The target was probable peroxygenase 7 from Arabidopsis thaliana: MSHQTVALASKAKSPKPKRGKLDKEKMTALEKHVSFFDRNKDGTVYPWETYQGFRALGTGRLLAAFVAIFINMGLSKKTRPGKGFSPLFPIDVKNSHLCMHGSDTDVYDDDGRFVESKFEEIFNKHARTHKDALTAEEIQKMLKTNRDPFDITGWLSDYGEWKILHTLAQDKNGLLSEKSVRAIYDGSLFHQLEKKRSSSSSRGKKQKLP

The starting design was a 66-residue minibinder: MTRDEEDELDIQLIFRFFDEYIELPEAEIGGNERLARLVRFLRSGRRALRAFARRHRRAARRRRAQ

Here is the predicted structure of the unmutated complex.
Amino acid sequence: MSHQTVALASKAKSPKPKRGKLDKEKMTALEKHVSFFDRNKDGTVYPWETYQGFRALGTGRLLAAFVAIFINMGLSKKTRPGKGFSPLFPIDVKNSHLCMHGSDTDVYDDDGRFVESKFEEIFNKHARTHKDALTAEEIQKMLKTNRDPFDITGWLSDYGEWKILHTLAQDKNGLLSEKSVRAIYDGSLFHQLEKKRSSSSSRGKKQKLP
Amino acid sequence: MTRDEEDELDIQLIFRFFDEYIELPEAEIGGNERLARLVRFLRSGRRALRAFARRHRRAARRRRAQ
Repeated sequence: MSHQTVALASKAKSPKPKRGKLDKEKMTALEKHVSFFDRNKDGTVYPWETYQGFRALGTGRLLAAFVAIFINMGLSKKTRPGKGFSPLFPIDVKNSHLCMHGSDTDVYDDDGRFVESKFEEIFNKHARTHKDALTAEEIQKMLKTNRDPFDITGWLSDYGEWKILHTLAQDKNGLLSEKSVRAIYDGSLFHQLEKKRSSSSSRGKKQKLP
Repeated sequence: MTRDEEDELDIQLIFRFFDEYIELPEAEIGGNERLARLVRFLRSGRRALRAFARRHRRAARRRRAQ
């Protein structure tokens, strides 16, 4: 039994990054997700940065303002243990993993790392109409199923994020694909949507074929 | 989409947010006073949103009439 560890260690030695240092210097999936909204990259997300991030994604101004208020008010204190109240409701990006409990899907672990088996569970439990996509009704049922009655603020934040992301990333049939949901959790979807929107806008008239 | 149409869609999404949360079952409240206070707060927020939506729709109608 112990002889197998020697072979695996020698196989993985050269390209493997240093675990402790790499984990602290590279962003977790959750930190990537939250850092999109850190528009000035100072490690803190203020409500106007949350608003700006949702506007960059194409969210309407009233919905973006509503969500920015609820997200920052709901999460700020949780990301600032041992710090006093701040009327600007800052969110500390490095502590975003401290917001994960109650009603969420557990796809992020306690450190904010992506958990493949929990991600797969979303689709196993809720993707009844299509095996690799969710309808709006399935998303709503998932949110209701995951609701923790003792963490209503967290559930309200999750609900808002999922409804906005469905609005922005749904296909023409109203479906939110497994690929889009995966990209949500690793934070890459936000950059993809922002880039697509900017390219469309900055290129002048886009040719639309008949 | 016009700005007024975008705003109206936003308002509808925010209403759905409040409506779905206010419909929390009494069985889940179960005498939990913190949850009961939260539901009352959400009803107050929905009333405020309704008043805002009326003002916004009135202003939008005036813009179209010009």

The site was largely helical and hydrophobic, running from target Leu62, Leu63 and Phe66 to Ile152, Trp155, Leu156 and Tyr159, with basic residues such as Arg55, Arg61 and Lys163 alongside. The binder lay across it mainly with its first helix. All structures and outcomes described here came from computation, and none was measured in an experiment. Each mutant was built from, and compared with, the working design, meaning the best design up to that point.

The first mutant, p.Asp7Ser in the binder's first helix, ranked about the same as the start. Asp7 had formed a salt bridge with target Arg61 and rested against Leu62, whereas serine only grazed Leu62. Binder Glu6 took up a bridge to Arg61, which may have compensated. Asp7 stayed.

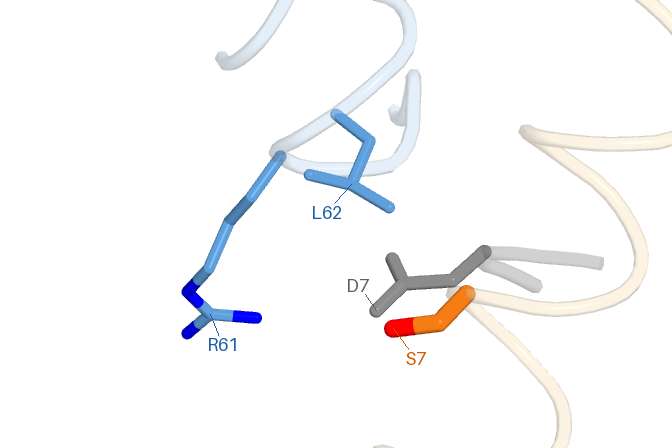
The p.Asp7Ser replacement, with the old side chain in gray, the new one in orange, and target Arg61 and Leu62 in blue. Here and below, any dashes link polar atoms that lie close in one sampled model; only those that persist from model to model count as bonds in the text.

With p.Ile11Leu, one turn along, predicted affinity was essentially unchanged. Both isomers leaned on target Leu62, suggesting that this hydrophobic contact tolerated either branching pattern. The working design kept Ile11.

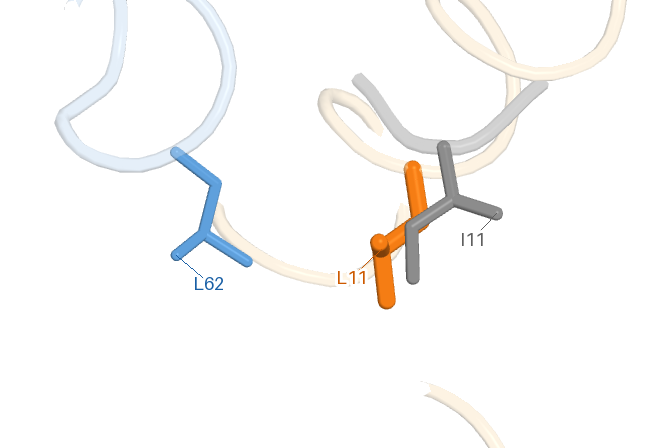
The p.Ile11Leu replacement beside target Leu62.

Predicted binding was stronger after p.Tyr21Asn, near the end of the first helix. Tyrosine had contacted target Trp155, Leu156 and Tyr159 and hydrogen-bonded to the Leu156 backbone, while asparagine merely lay against Leu156. Losing contacts did not explain the gain, though the bulky ring may have fitted awkwardly. This mutant became the working design.

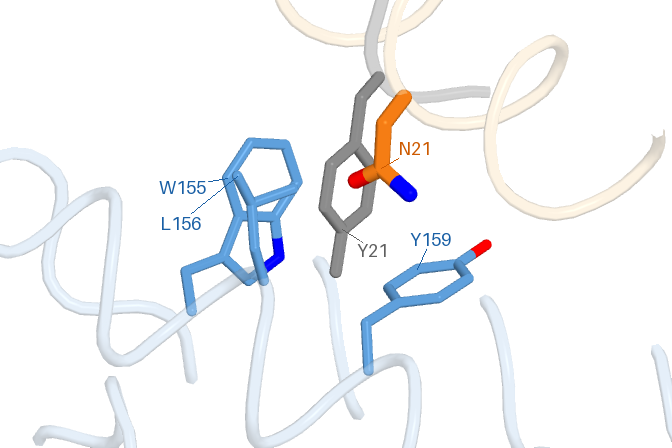
The p.Tyr21Asn replacement with target Trp155, Leu156 and Tyr159.

The charge reversal p.Arg3Glu, at the start of that helix, left the ranking about level. Arg3 had held a positive charge near target Arg61, and glutamate turned the pairing into a salt bridge. However, binder Glu6 lost its bridge to target Arg55, possibly cancelling any benefit. The replacement was not adopted.

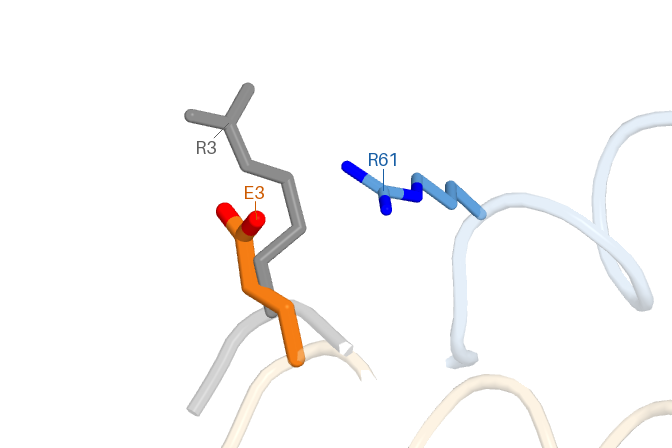
The p.Arg3Glu replacement next to target Arg61.

The mutant p.Asp10Gln ranked far worse. From the first helix, Asp10 had nestled against target Gly60, Leu62 and Leu63 and hydrogen-bonded to the backbone of Arg61, Leu62 and Leu63. A short carboxylate is well suited to accepting bonds from exposed backbone amides where a helix begins. The glutamine mutant could not be placed reliably on the target and was discarded.

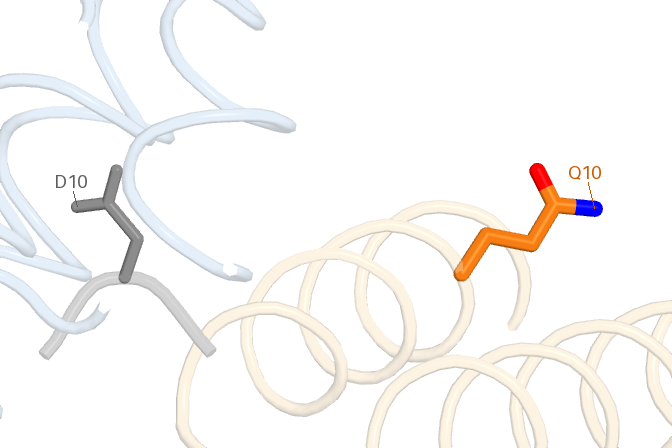
The p.Asp10Gln replacement, with the old binder laid onto the new pose.

Predicted binding held steady with p.Glu20Ser, late in the first helix. Glutamate had made a salt bridge with target Lys163 and a hydrogen bond to Tyr159. Serine gave up the bridge but hydrogen-bonded to both Tyr159 and Gln140 of the target, so a negative charge seemed dispensable here. The working design was unchanged.

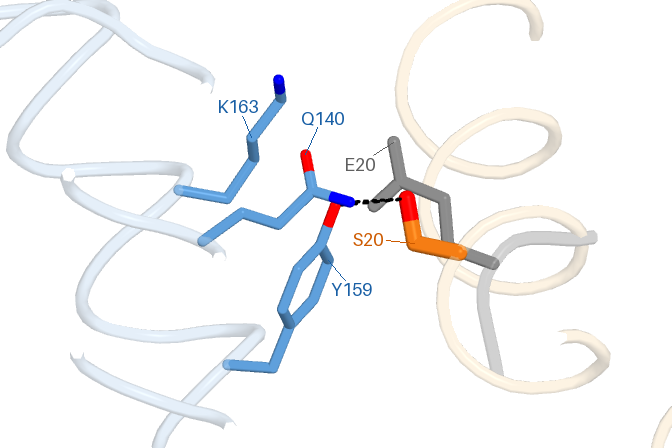
The p.Glu20Ser replacement among target Gln140, Tyr159 and Lys163.

When p.Phe18Tyr added a hydroxyl to a ring on the first helix, the modelled interface improved. Both rings sat against target Phe66, so the contacts offered no explanation. Tyrosine may have preserved the aromatic pairing while presenting a more polar edge to water. Tyr18 was carried forward with Asn21.

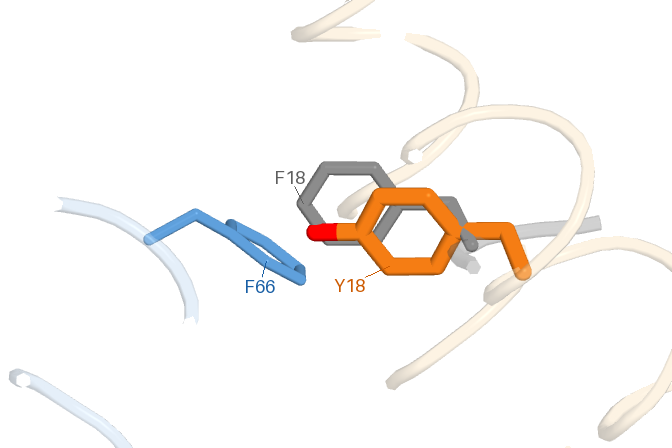
The p.Phe18Tyr replacement beside target Phe66.

Lengthening the amide with p.Asn21Gln made no appreciable difference to predicted affinity. Asparagine had touched only target Leu156, while glutamine also reached Trp155 and Tyr159, as the original tyrosine had. Either amide therefore seemed acceptable, and the wider reach brought no evident reward. Asn21 remained.

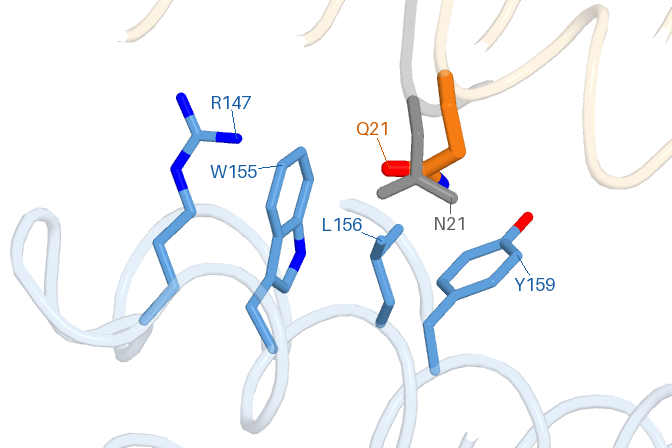
The p.Asn21Gln replacement with target Arg147, Trp155, Leu156 and Tyr159.

After p.Phe17Gly, predicted binding was far weaker. Phe17 had extended from the first helix to target Phe66, Leu156, Tyr159 and Gly160, linking the two hydrophobic parts of the site. Without its ring, the model found no dependable binding arrangement. Glycine probably left that surface uncovered and may also have loosened the helix, and Phe17 was retained.

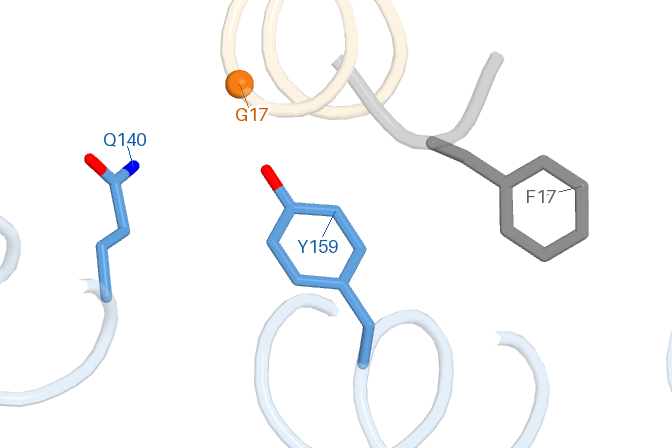
The p.Phe17Gly replacement with target Gln140 and Tyr159, the old binder superimposed on the new pose.

Predicted affinity increased slightly with p.Glu20Tyr. Glutamate's salt bridge to target Lys163 and hydrogen bond to Tyr159 disappeared. Tyrosine still lay against target Gln140 and Tyr159, and it added contact with Lys144 and a hydrogen bond to the Gln140 backbone. A broad ring with a polar tip apparently repaid a little more than was lost. Tyr20 joined the working design.

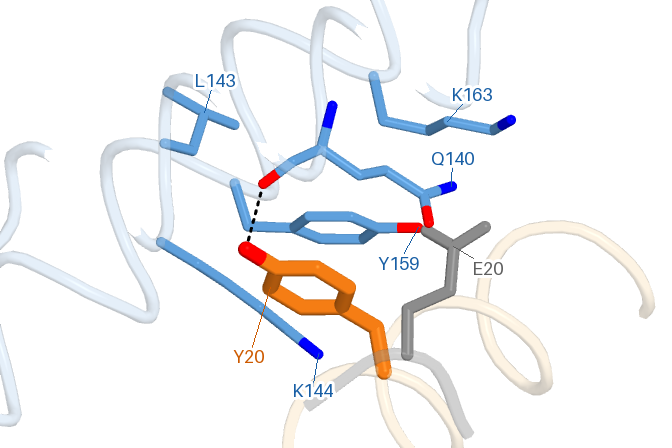
The p.Glu20Tyr replacement among target Gln140, Leu143, Lys144, Tyr159 and Lys163.

The modelled interface deteriorated sharply with p.Asp10Tyr. Aspartate had gripped the target backbone from Arg61 to Leu63, whereas this mutant's position was too uncertain for contacts to be assigned. A large neutral ring presumably could not stand in for a compact carboxylate, and it was rejected.

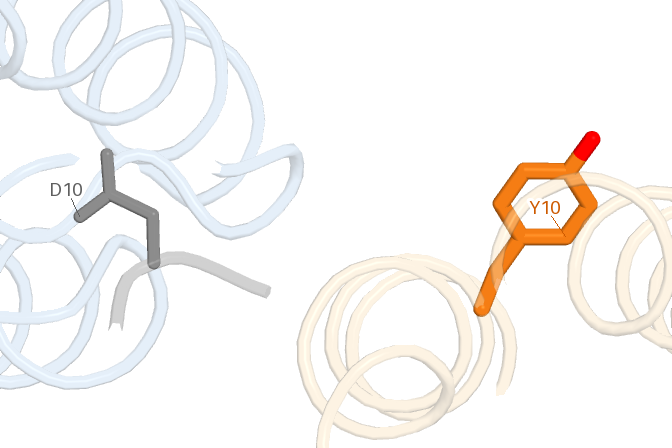
The p.Asp10Tyr replacement, with the old binder overlaid on the new pose.

In the loop after the binder's first helix, p.Glu23Trp ranked worse. Glutamate had only brushed target Lys144, while tryptophan pressed against Gln140, Leu143, Tyr159 and Lys163 and hydrogen-bonded to Tyr159. Yet the binder shifted, and its Phe17 lost contact with target Phe70 and Leu156. The new contacts seemingly came at the expense of more valuable ones, so Glu23 stayed.

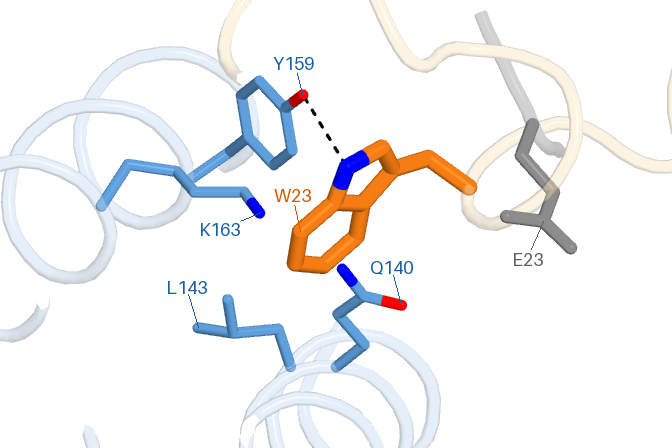
The p.Glu23Trp replacement with target Gln140, Leu143, Tyr159 and Lys163, the old binder laid onto the new pose.

The replacement p.Asp10Gln then recurred on the updated working design, and predicted affinity decreased steeply. This time glutamine touched the same target residues as aspartate and bonded to the same stretch of backbone, so its own contacts did not explain the drop. Elsewhere, binder Glu6 lost target Arg55 and Gly60, and binder Leu13 lost target Leu63. Taken together, the mutants at this position suggested that aspartate's charge, short reach or both mattered. Asp10 was kept.

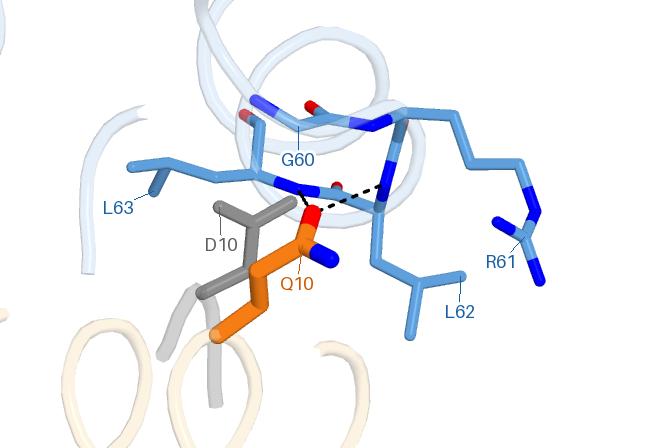
The p.Asp10Gln replacement with target Gly60, Arg61, Leu62 and Leu63.

On the second helix, p.Leu35Tyr ranked level with the working design. Leucine had touched target Ile152 and Trp155. Tyrosine kept Trp155 but exchanged Ile152 for a hydrogen bond to the backbone of target Pro149, apparently an even trade. It was not carried forward.

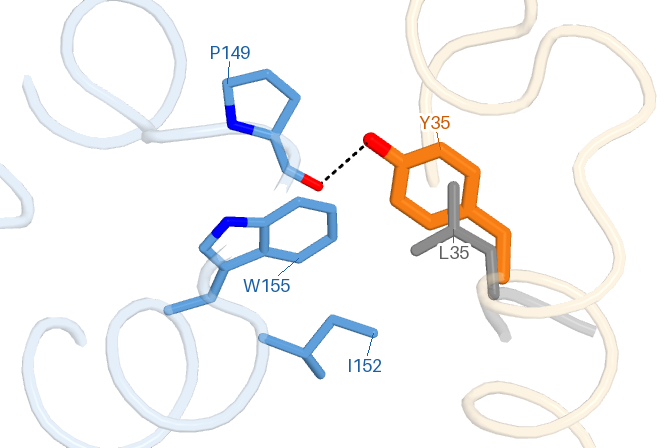
The p.Leu35Tyr replacement near target Pro149, Ile152 and Trp155.

Predicted binding was probably weaker with p.Arg16Tyr in the first helix. Arginine had stood near the like charge of target Lys163, and tyrosine removed that pairing but only skimmed Tyr159 and Lys163. Binder Arg3 also lost contact with target Arg61, and binder Glu6 with target Arg55 and Gly60, which may have outweighed any relief of repulsion. Arg16 remained.

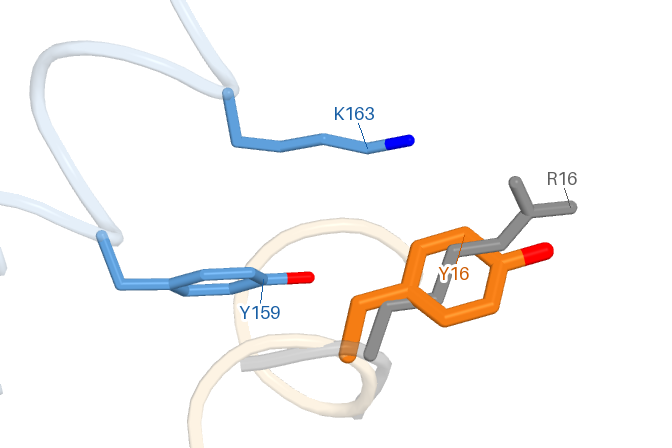
The p.Arg16Tyr replacement beside target Tyr159 and Lys163.

With p.Phe17Leu, the modelled interface deteriorated. Leucine kept target Phe66 and Tyr159 but met Gly160 and Lys163 in place of Phe70 and Leu156, and binder Tyr20 lost its hydrogen bond to target Gln140. The penalty was milder than with glycine, suggesting that a smaller hydrophobic group did part of the ring's job. Phe17 stayed.

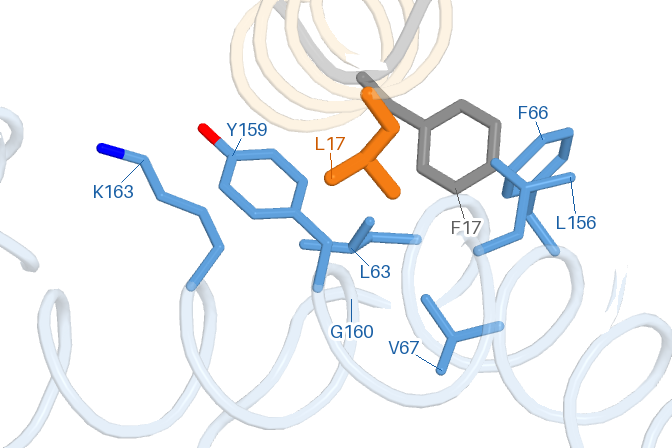
The p.Phe17Leu replacement among target Leu63, Phe66, Val67, Leu156, Tyr159, Gly160 and Lys163.

The best design overall combined p.Phe18Tyr, p.Glu20Tyr and p.Tyr21Asn. It ranked far better than the start, and its interface was predicted with confidence.

Its sequence was: MTRDEEDELDIQLIFRFYDYNIELPEAEIGGNERLARLVRFLRSGRRALRAFARRHRRAARRRRAQ

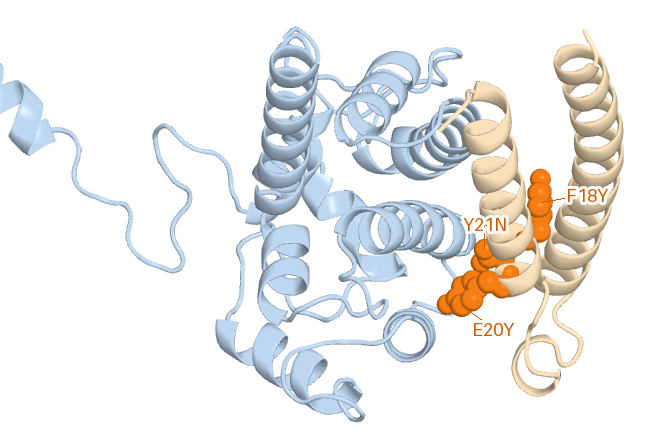
The final complex, with the target in pale blue, the binder in pale orange and the side chains that differ from the start as orange spheres.

For this target, the predictions favored a helix held at two main points: binder Asp10, a short acidic side chain facing the target backbone from Arg61 to Leu63, and binder Phe17, an aromatic ring among target Phe66, Phe70, Leu156 and Tyr159. Nearby, they preferred tyrosine at binder position 18 against target Phe66, an amide over tyrosine at position 21 beside target Leu156, and, by a small margin, tyrosine at position 20 reaching target Gln140 and Lys144. Binder positions 3, 7, 11 and 35 each tolerated the one alternative tried, without benefit.

The changes to avoid, according to the predictions, were longer neutral side chains at position 10, loss of the ring at 17, a bulky tryptophan at 23 and probably tyrosine at 16. Extra contacts or tidier charge pairing were not enough by themselves, particularly when existing contacts were lost in exchange.